The target was a thioesterase domain-containing protein, possibly a single domain of a longer chain, and the binder was a 112-residue nanobody.

Target sequence: MFIASYISQAETALSNFWRTRPLVDDEPIYIARKASCSLHRPLRYDDLARFSVSVNKIGGKSIGFVVAVETGNELAAEVEILWLAVRGDEHDPAPLPEDTRDWLYKYLA

Starting nanobody: EVQLVESGGGLVQAGGSLRLSCVASGIDIRDDIMAWYRQPPGNERDWVATIDPLGTNAADSVKGRFTVSRDNAKNTLYLQMNSLEPEDTATYYCWDDDYDIWGQGTLVTVSS

The predicted pose of the binder on its target:
Amino acid sequence: MFIASYISQAETALSNFWRTRPLVDDEPIYIARKASCSLHRPLRYDDLARFSVSVNKIGGKSIGFVVAVETGNELAAEVEILWLAVRGDEHDPAPLPEDTRDWLYKYLA
Amino acid sequence: EVQLVESGGGLVQAGGSLRLSCVASGIDIRDDIMAWYRQPPGNERDWVATIDPLGTNAADSVKGRFTVSRDNAKNTLYLQMNSLEPEDTATYYCWDDDYDIWGQGTLVTVSS
């Protein structure tokens, strides 16, 4: 499996995870600033992989996620994704809403 | 033990330049999201410029005049301020996202 495929599927998993967050008023926009992939063992083309999301960093205005890629309950890869919270046309950094921060702590690894 | 310390502020005439420094201790700032903010007298703290792993961004009011940069070897964030205007008068603060911490600020006064 190509590295781009790991990142693409990890972002899909992250999008699905993100939809489960509590609703908040006046929520900032989140933009991806960095993604990196660490390969621990190769996946074969026909392997079944599970993507699971956890939080590895909760900053003042950013969120770091880790998407673990597992097959047969063994870790094959990890995709780290960094989001920055922003507002307005200039995309000035915005603080994480309190309820969002509290919810994220439940998943902090 | 984690600390940001700003310096380099002072009095400067309009059209002048200053470089602010923010020295970090107790943390490694490499690849952190960091920013400069400023608080004009009697006003709220406003965003000035941000640096992150992909690059930099700045508020429209300072674009082309202010440049944020980082020296990882010195663990220091910089703000180069050119073509200063009286409206740039403020206390300037350094901020690190990972630790959500602020420095104590450095005062910049721009006289006409």

The site comprised target strand residues R33, K34, K57, I58, S62 and L82 to L84, with loops at G59 to K61 and E90 to P93. Numbering is sequential along each chain, not an antibody scheme, and all mutations are in the binder. All structures and effects on binding below were predicted by computer, and none was measured at the bench.

## Candidate 1

L54M + D98P scored below the starting design. In CDR2, L54 had rested against target R33, while D98 in CDR3 had formed a salt bridge with target K57. Methionine is more flexible than leucine, and proline removes the charge and restricts the backbone. No reliable pose emerged, and the two effects could not be separated.

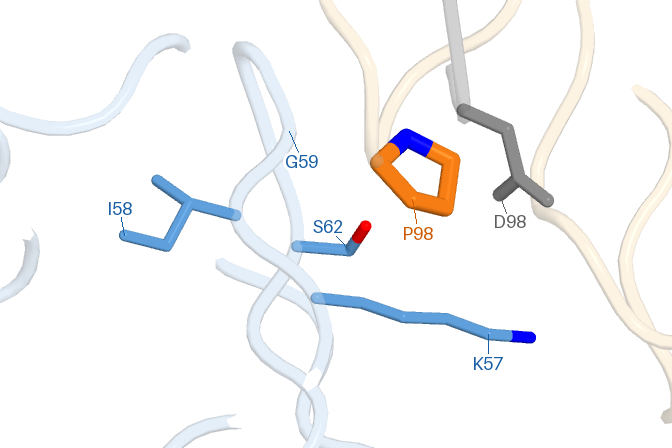
D98P near target K57, I58, G59 and S62, with the old side chain gray, the new one orange and target residues blue. Dashes in these pictures mark polar contacts in a single prediction; some don't hold up in repeat predictions, and the text doesn't count them.

## Candidate 2

Predicted affinity fell with L54D + A59N. These CDR2 mutations replaced leucine's packing on target R33 with a potential charge partner, and put an amide where alanine had grazed target E90. An aspartate near arginine looked plausible, but the complex was too uncertain to show any pairing.

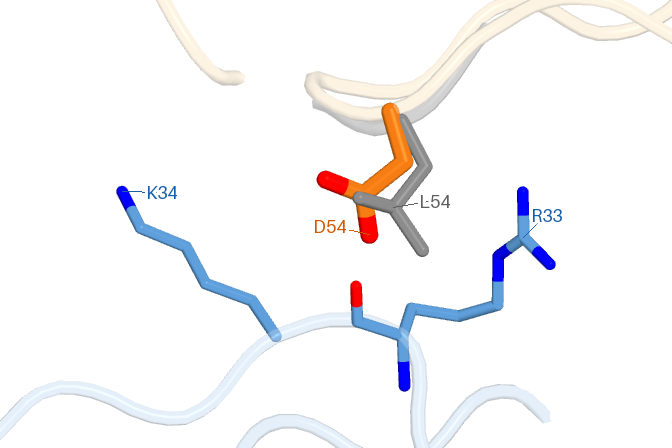
L54D laid onto the earlier pose, beside target R33 and K34.

## Candidate 3

A58K + D97Q also scored below the start. A58 in CDR2 had only brushed target E90, whereas D97 in CDR3 had hydrogen-bonded to the target backbone from G60 to S62 and to the S62 side chain. A longer, neutral glutamine may have fitted that loop poorly, although the paired change and uncertain pose left this unproven.

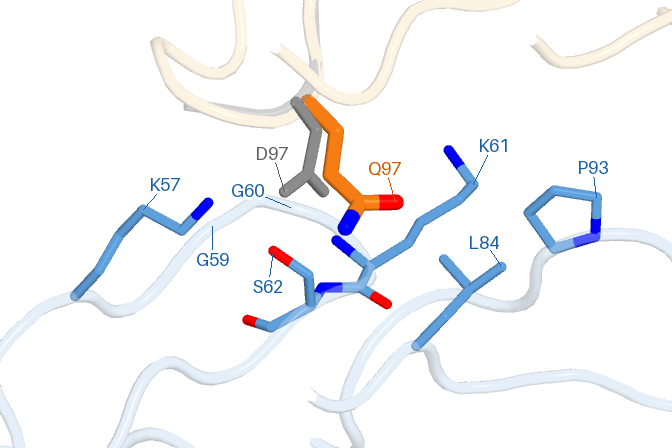
D97Q laid onto the earlier pose, among target K57, G59 to S62, L84 and P93.

## Candidate 4

With D52Y alone, predicted affinity fell. D52 in CDR2 had formed a salt bridge with target R33, which a bulky, uncharged tyrosine could not reproduce. The binder no longer had a convincing placement, suggesting that this position needed the acid, its small size, or both.

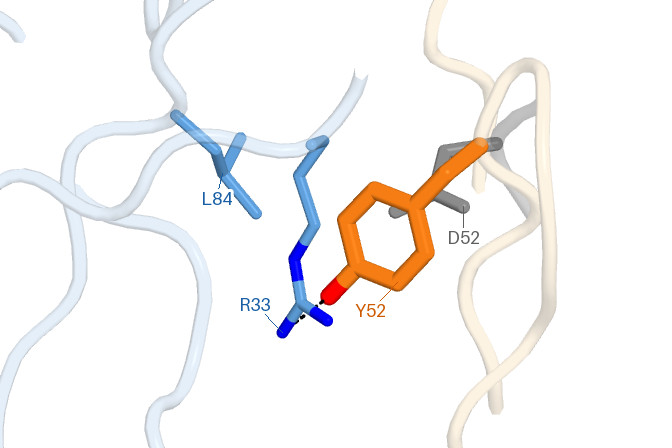
D52Y beside target R33 and L84.

## Candidate 5

D98S scored above the start and became the current lead. Serine gave up the salt bridge to target K57 and only skimmed target K57, I58 and G59. However, binder D32 now paired with that lysine. The acid at 98 was apparently dispensable, perhaps because another could take its place.

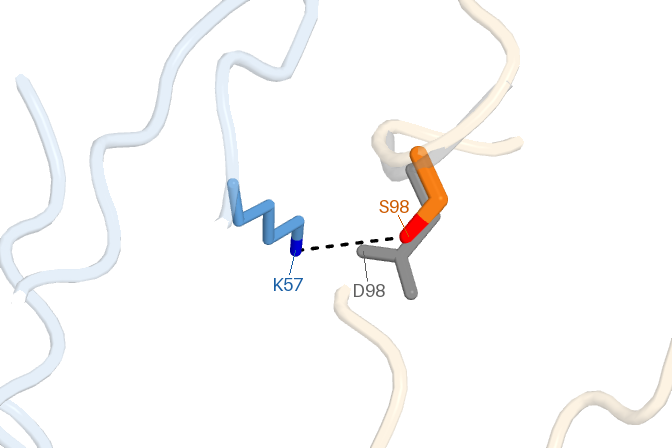
D98S beside target K57.

## Candidate 6

R30S + S98E scored below the current lead. Position 30 in CDR1 had no lasting target contact with either residue. E98 leaned on target K57, but the salt bridges from binder D32 and D97 to that lysine disappeared. The glutamate may have displaced better partners, though an indirect effect of R30S remained possible.

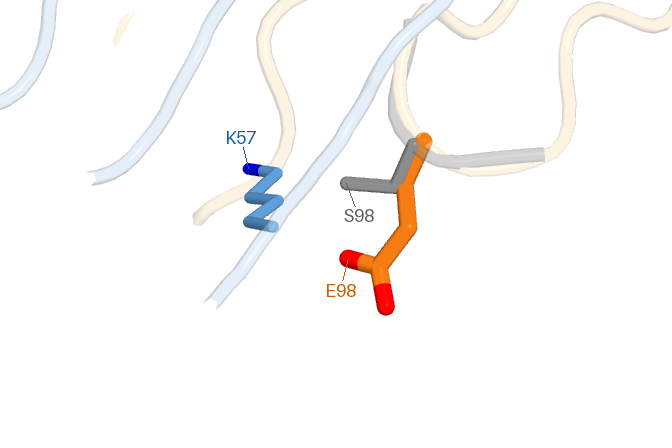
S98E beside target K57.

## Candidate 7

Predicted affinity fell sharply with L54F + N57D, both in CDR2. The phenylalanine lay against target K34 instead of R33. Binder N57 had hydrogen-bonded to the target E90 backbone, and aspartate, lacking the amide's donor group, kept no stable contact. The bond from binder Y37 to target K61 and the packing of binder P53 on target L82 also went, suggesting a wider disturbance.

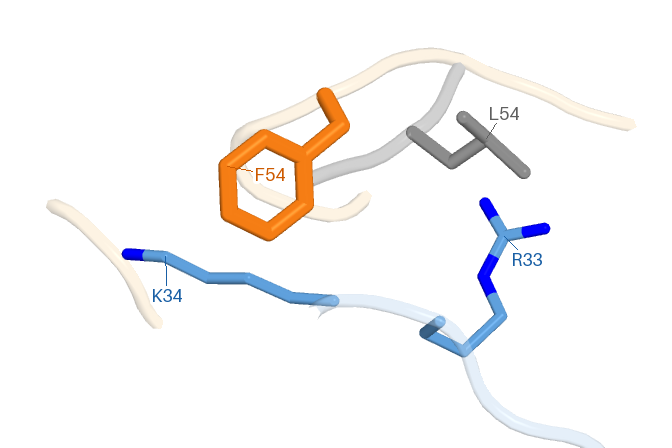
L54F beside target R33 and K34.

## Candidate 8

A59K raised predicted affinity and was carried forward in the current lead. Like the alanine, the lysine made only glancing contact with target E90, so direct contacts did not explain the gain. A positive charge may have suited this acidic target loop, especially with binder D60 also close to target E90.

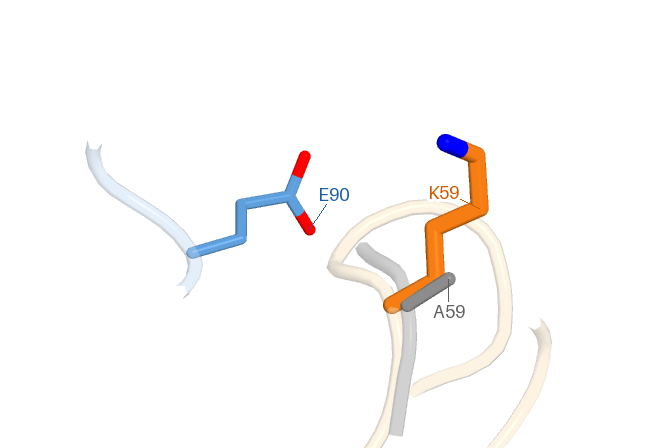
A59K beside target E90.

## Candidate 9

K59H + D97T scored far below the current lead. Histidine lost the light contact with target E90. D97 had bridged to target K57 and bonded to the target's G60 to S62 loop, but T97 merely grazed target N16 and T20 in a different pose. Losing the aspartate's network plausibly released the binder, though K59H could have contributed.

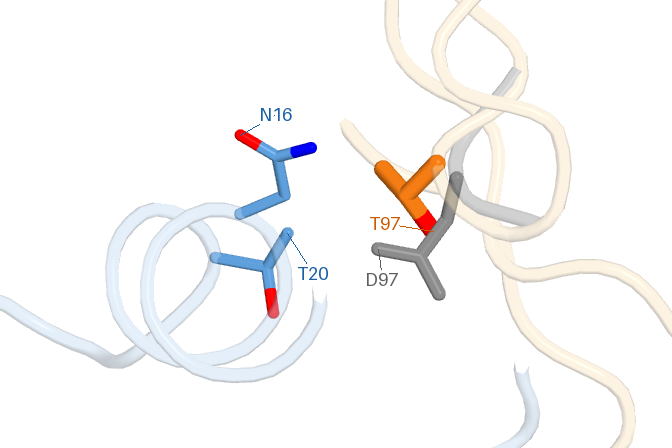
D97T near target N16 and T20, with the old binder laid onto the new pose.

## Candidate 10

T50Y + K59Y brought a large fall in predicted affinity. In CDR2, T50 had packed against target P93, and Y50 reached target L84 as well. Y59 brushed target E90 and D92 without offering a positive charge. Meanwhile, binder I33 lost target L84 and binder N57 lost its bond to target E90. The added rings may have crowded out existing contacts.

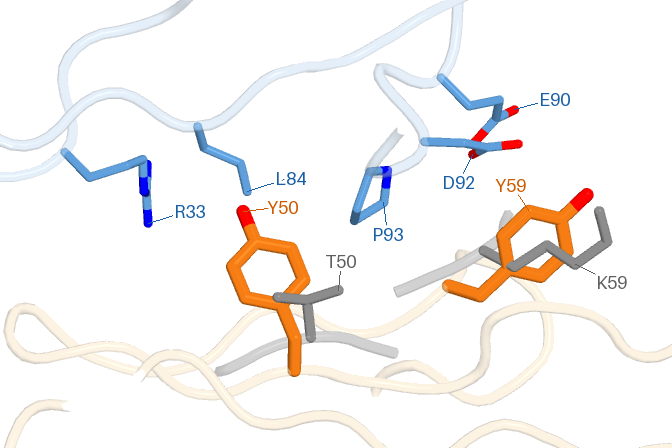
T50Y + K59Y near target R33, L84, E90, D92 and P93.

## Candidate 11

P53S scored level with the current lead and was not kept. This CDR2 proline had sat against target K34 and L82, whereas serine only skimmed K34. Binder I33, T50 and N57 also lost contacts with target L84, P93 and E90, respectively. The contacts did not explain why these losses cost so little.

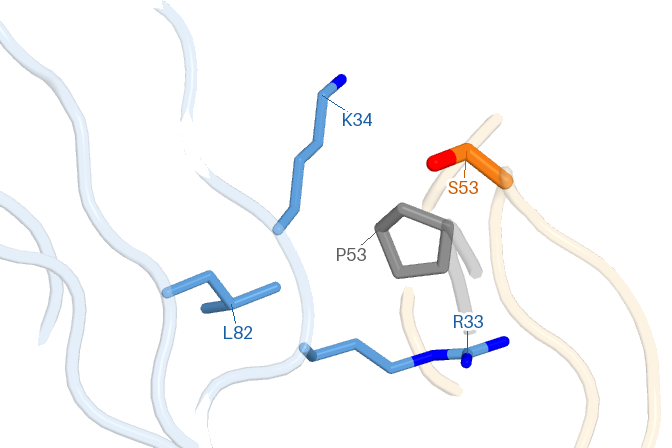
P53S beside target R33, K34 and L82.

## Candidate 12

N57H + D97Q scored far below the current lead, with no dependable pose. Both residues had bonded to target backbone, N57 at E90 and D97 at G60 to S62. Such bonds demand precise reach and orientation, which the larger replacements may have lacked despite being polar.

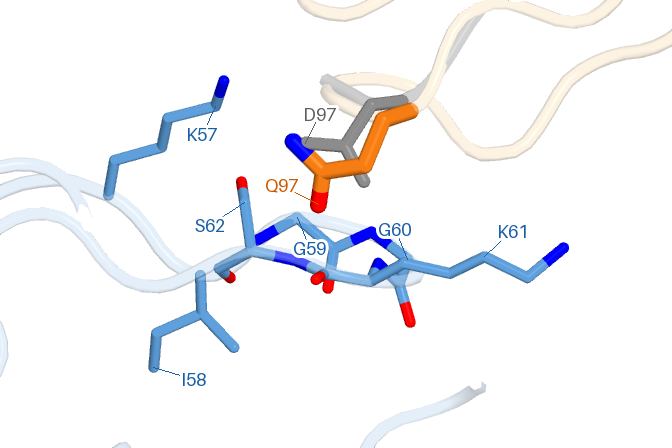
D97Q laid onto the earlier pose, beside target K57 to S62.

## Candidate 13

Predicted affinity fell steeply for D52R + D97L. The first mutation put a positive charge where an acid had paired with target R33. The second removed a partner for target K57 and offered the neighboring loop a side chain unable to hydrogen-bond. Either could account for the absence of a credible complex.

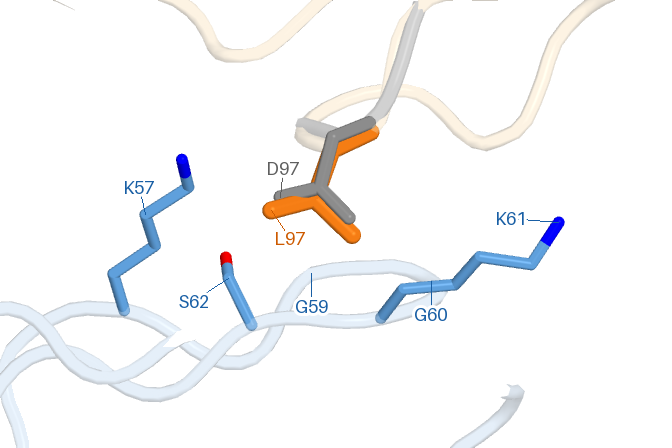
D97L laid onto the earlier pose, beside target K57 and G59 to S62.

## Candidate 14

W95R on its own scored far below the current lead. The CDR3 tryptophan had lain against target G60 and K61. Arginine replaced its broad aromatic face with a flexible cation near a target lysine. The pose became unreliable, consistent with lost packing, repulsion or both.

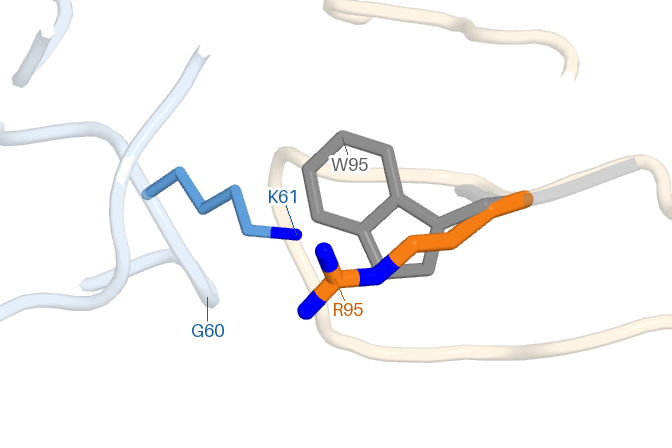
W95R laid onto the earlier pose, beside target G60 and K61.

## Candidate 15

For D52N + N57I, predicted affinity fell a long way. N52 kept aspartate's shape but not the charge that had paired with target R33, while the I57 side chain could not bond to the target E90 backbone. No trustworthy pose was found. This hinted that size alone was insufficient at 52, but N57I confounded the comparison.

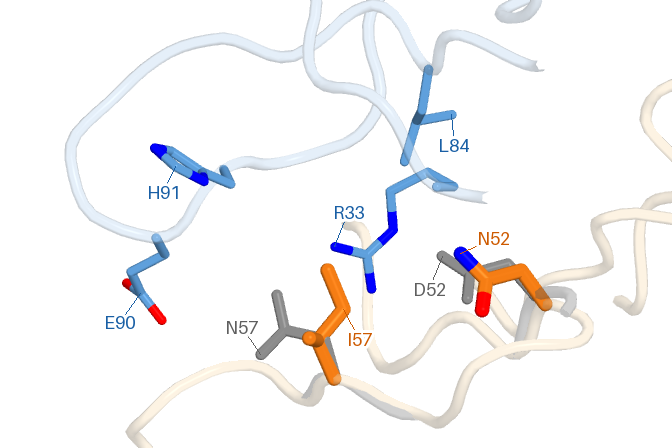
D52N + N57I laid onto the earlier pose, near target R33, L84, E90 and H91.

## Candidate 16

L54A + Y99P scored above the current lead and replaced it. Alanine still packed against target R33, so leucine's bulk appeared unnecessary. Position 99 in CDR3 had no persistent target contact before or after, and binder D32, D97 and S98 all lost their polar links to target K57. The contacts left the gain unexplained, although proline may have steadied the loop.

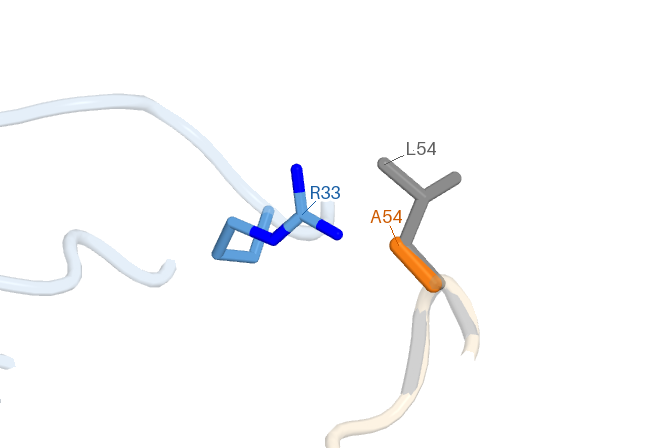
L54A beside target R33.

## Candidate 17

Predicted affinity rose with S98P + D100E, both in CDR3, and both were kept. Serine had grazed target K57 and G59, whereas proline packed against target K57 and L82. E100 rested on target G60, as D100 had. Binder T50 and P53 lost their packing on target P93 and L82, and D97 lost its backbone-to-backbone bond with target G60.

The new nonpolar contact may have outweighed these losses, but neither mutation was tested alone. Proline at 98 had also appeared in candidate 1, so its effect probably depended on the accompanying residues.

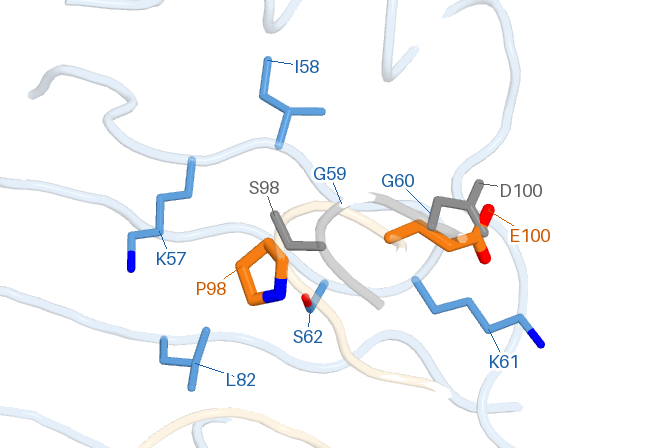
S98P + D100E beside target K57 to S62 and L82.

## Candidate 18

W95D + D97Q scored far below the current lead and gave no well-defined complex. An acid at 95 might have complemented target K61, but it removed the ring that had packed there, while glutamine altered the hydrogen-bonding partner of target G60 to S62. Together with W95R, this suggested that charge of either sign was a poor substitute for tryptophan.

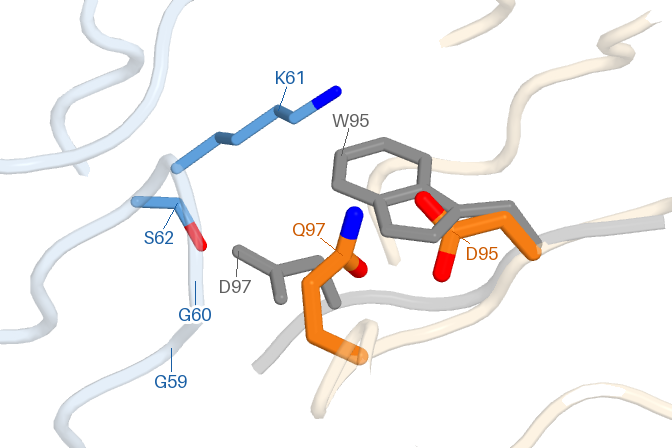
D97Q + W95D laid onto the earlier pose, beside target G59 to S62.

## The final design

Candidate 17 was the best overall, carrying L54A + A59K + D98P + Y99P + D100E relative to the start. Its predicted affinity was far higher, and its interface was modelled with confidence.

Final sequence: EVQLVESGGGLVQAGGSLRLSCVASGIDIRDDIMAWYRQPPGNERDWVATIDPAGTNAKDSVKGRFTVSRDNAKNTLYLQMNSLEPEDTATYYCWDDPPEIWGQGTLVTVSS

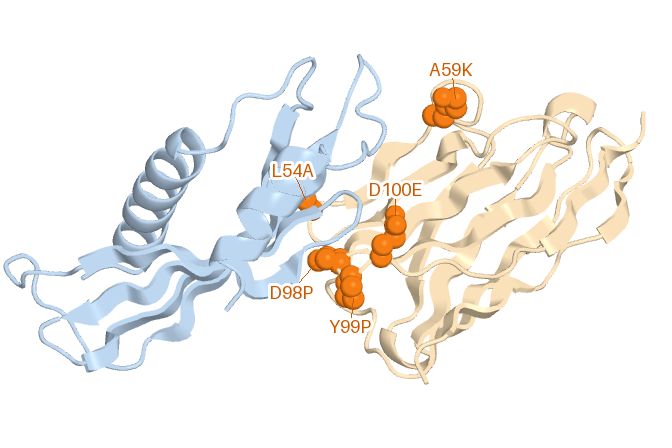
The final complex, with the target pale blue, the binder pale orange and side chains differing from the start as orange spheres.

## What the predictions favored

The predictions favored keeping three binder residues above all: acidic D52 against target R33, aromatic W95 against target K61, and short, acidic D97 bonding to target G60 to S62. Every candidate that replaced one scored lower, although D97 was never changed alone.

At the target's acidic loop, they favored lysine at binder 59, which in the final model formed salt bridges with target E90 and D92, and asparagine at 57 for the target E90 backbone. Compact, uncharged residues suited binder 54, against target R33, and 98, against target K57 and L82. The final interface also drew on binder positions never varied: I33 on target L82 and L84, W47 on target D92 and P93, Y37 bonding to target K61, and D31 pairing with target K34.

The predictions argued against acids at binder 98 and, on evidence from paired mutations only, against aromatic bulk at 50, 54 or 59. An available charge partner or an extra contact was not enough when it came at the expense of the existing fit.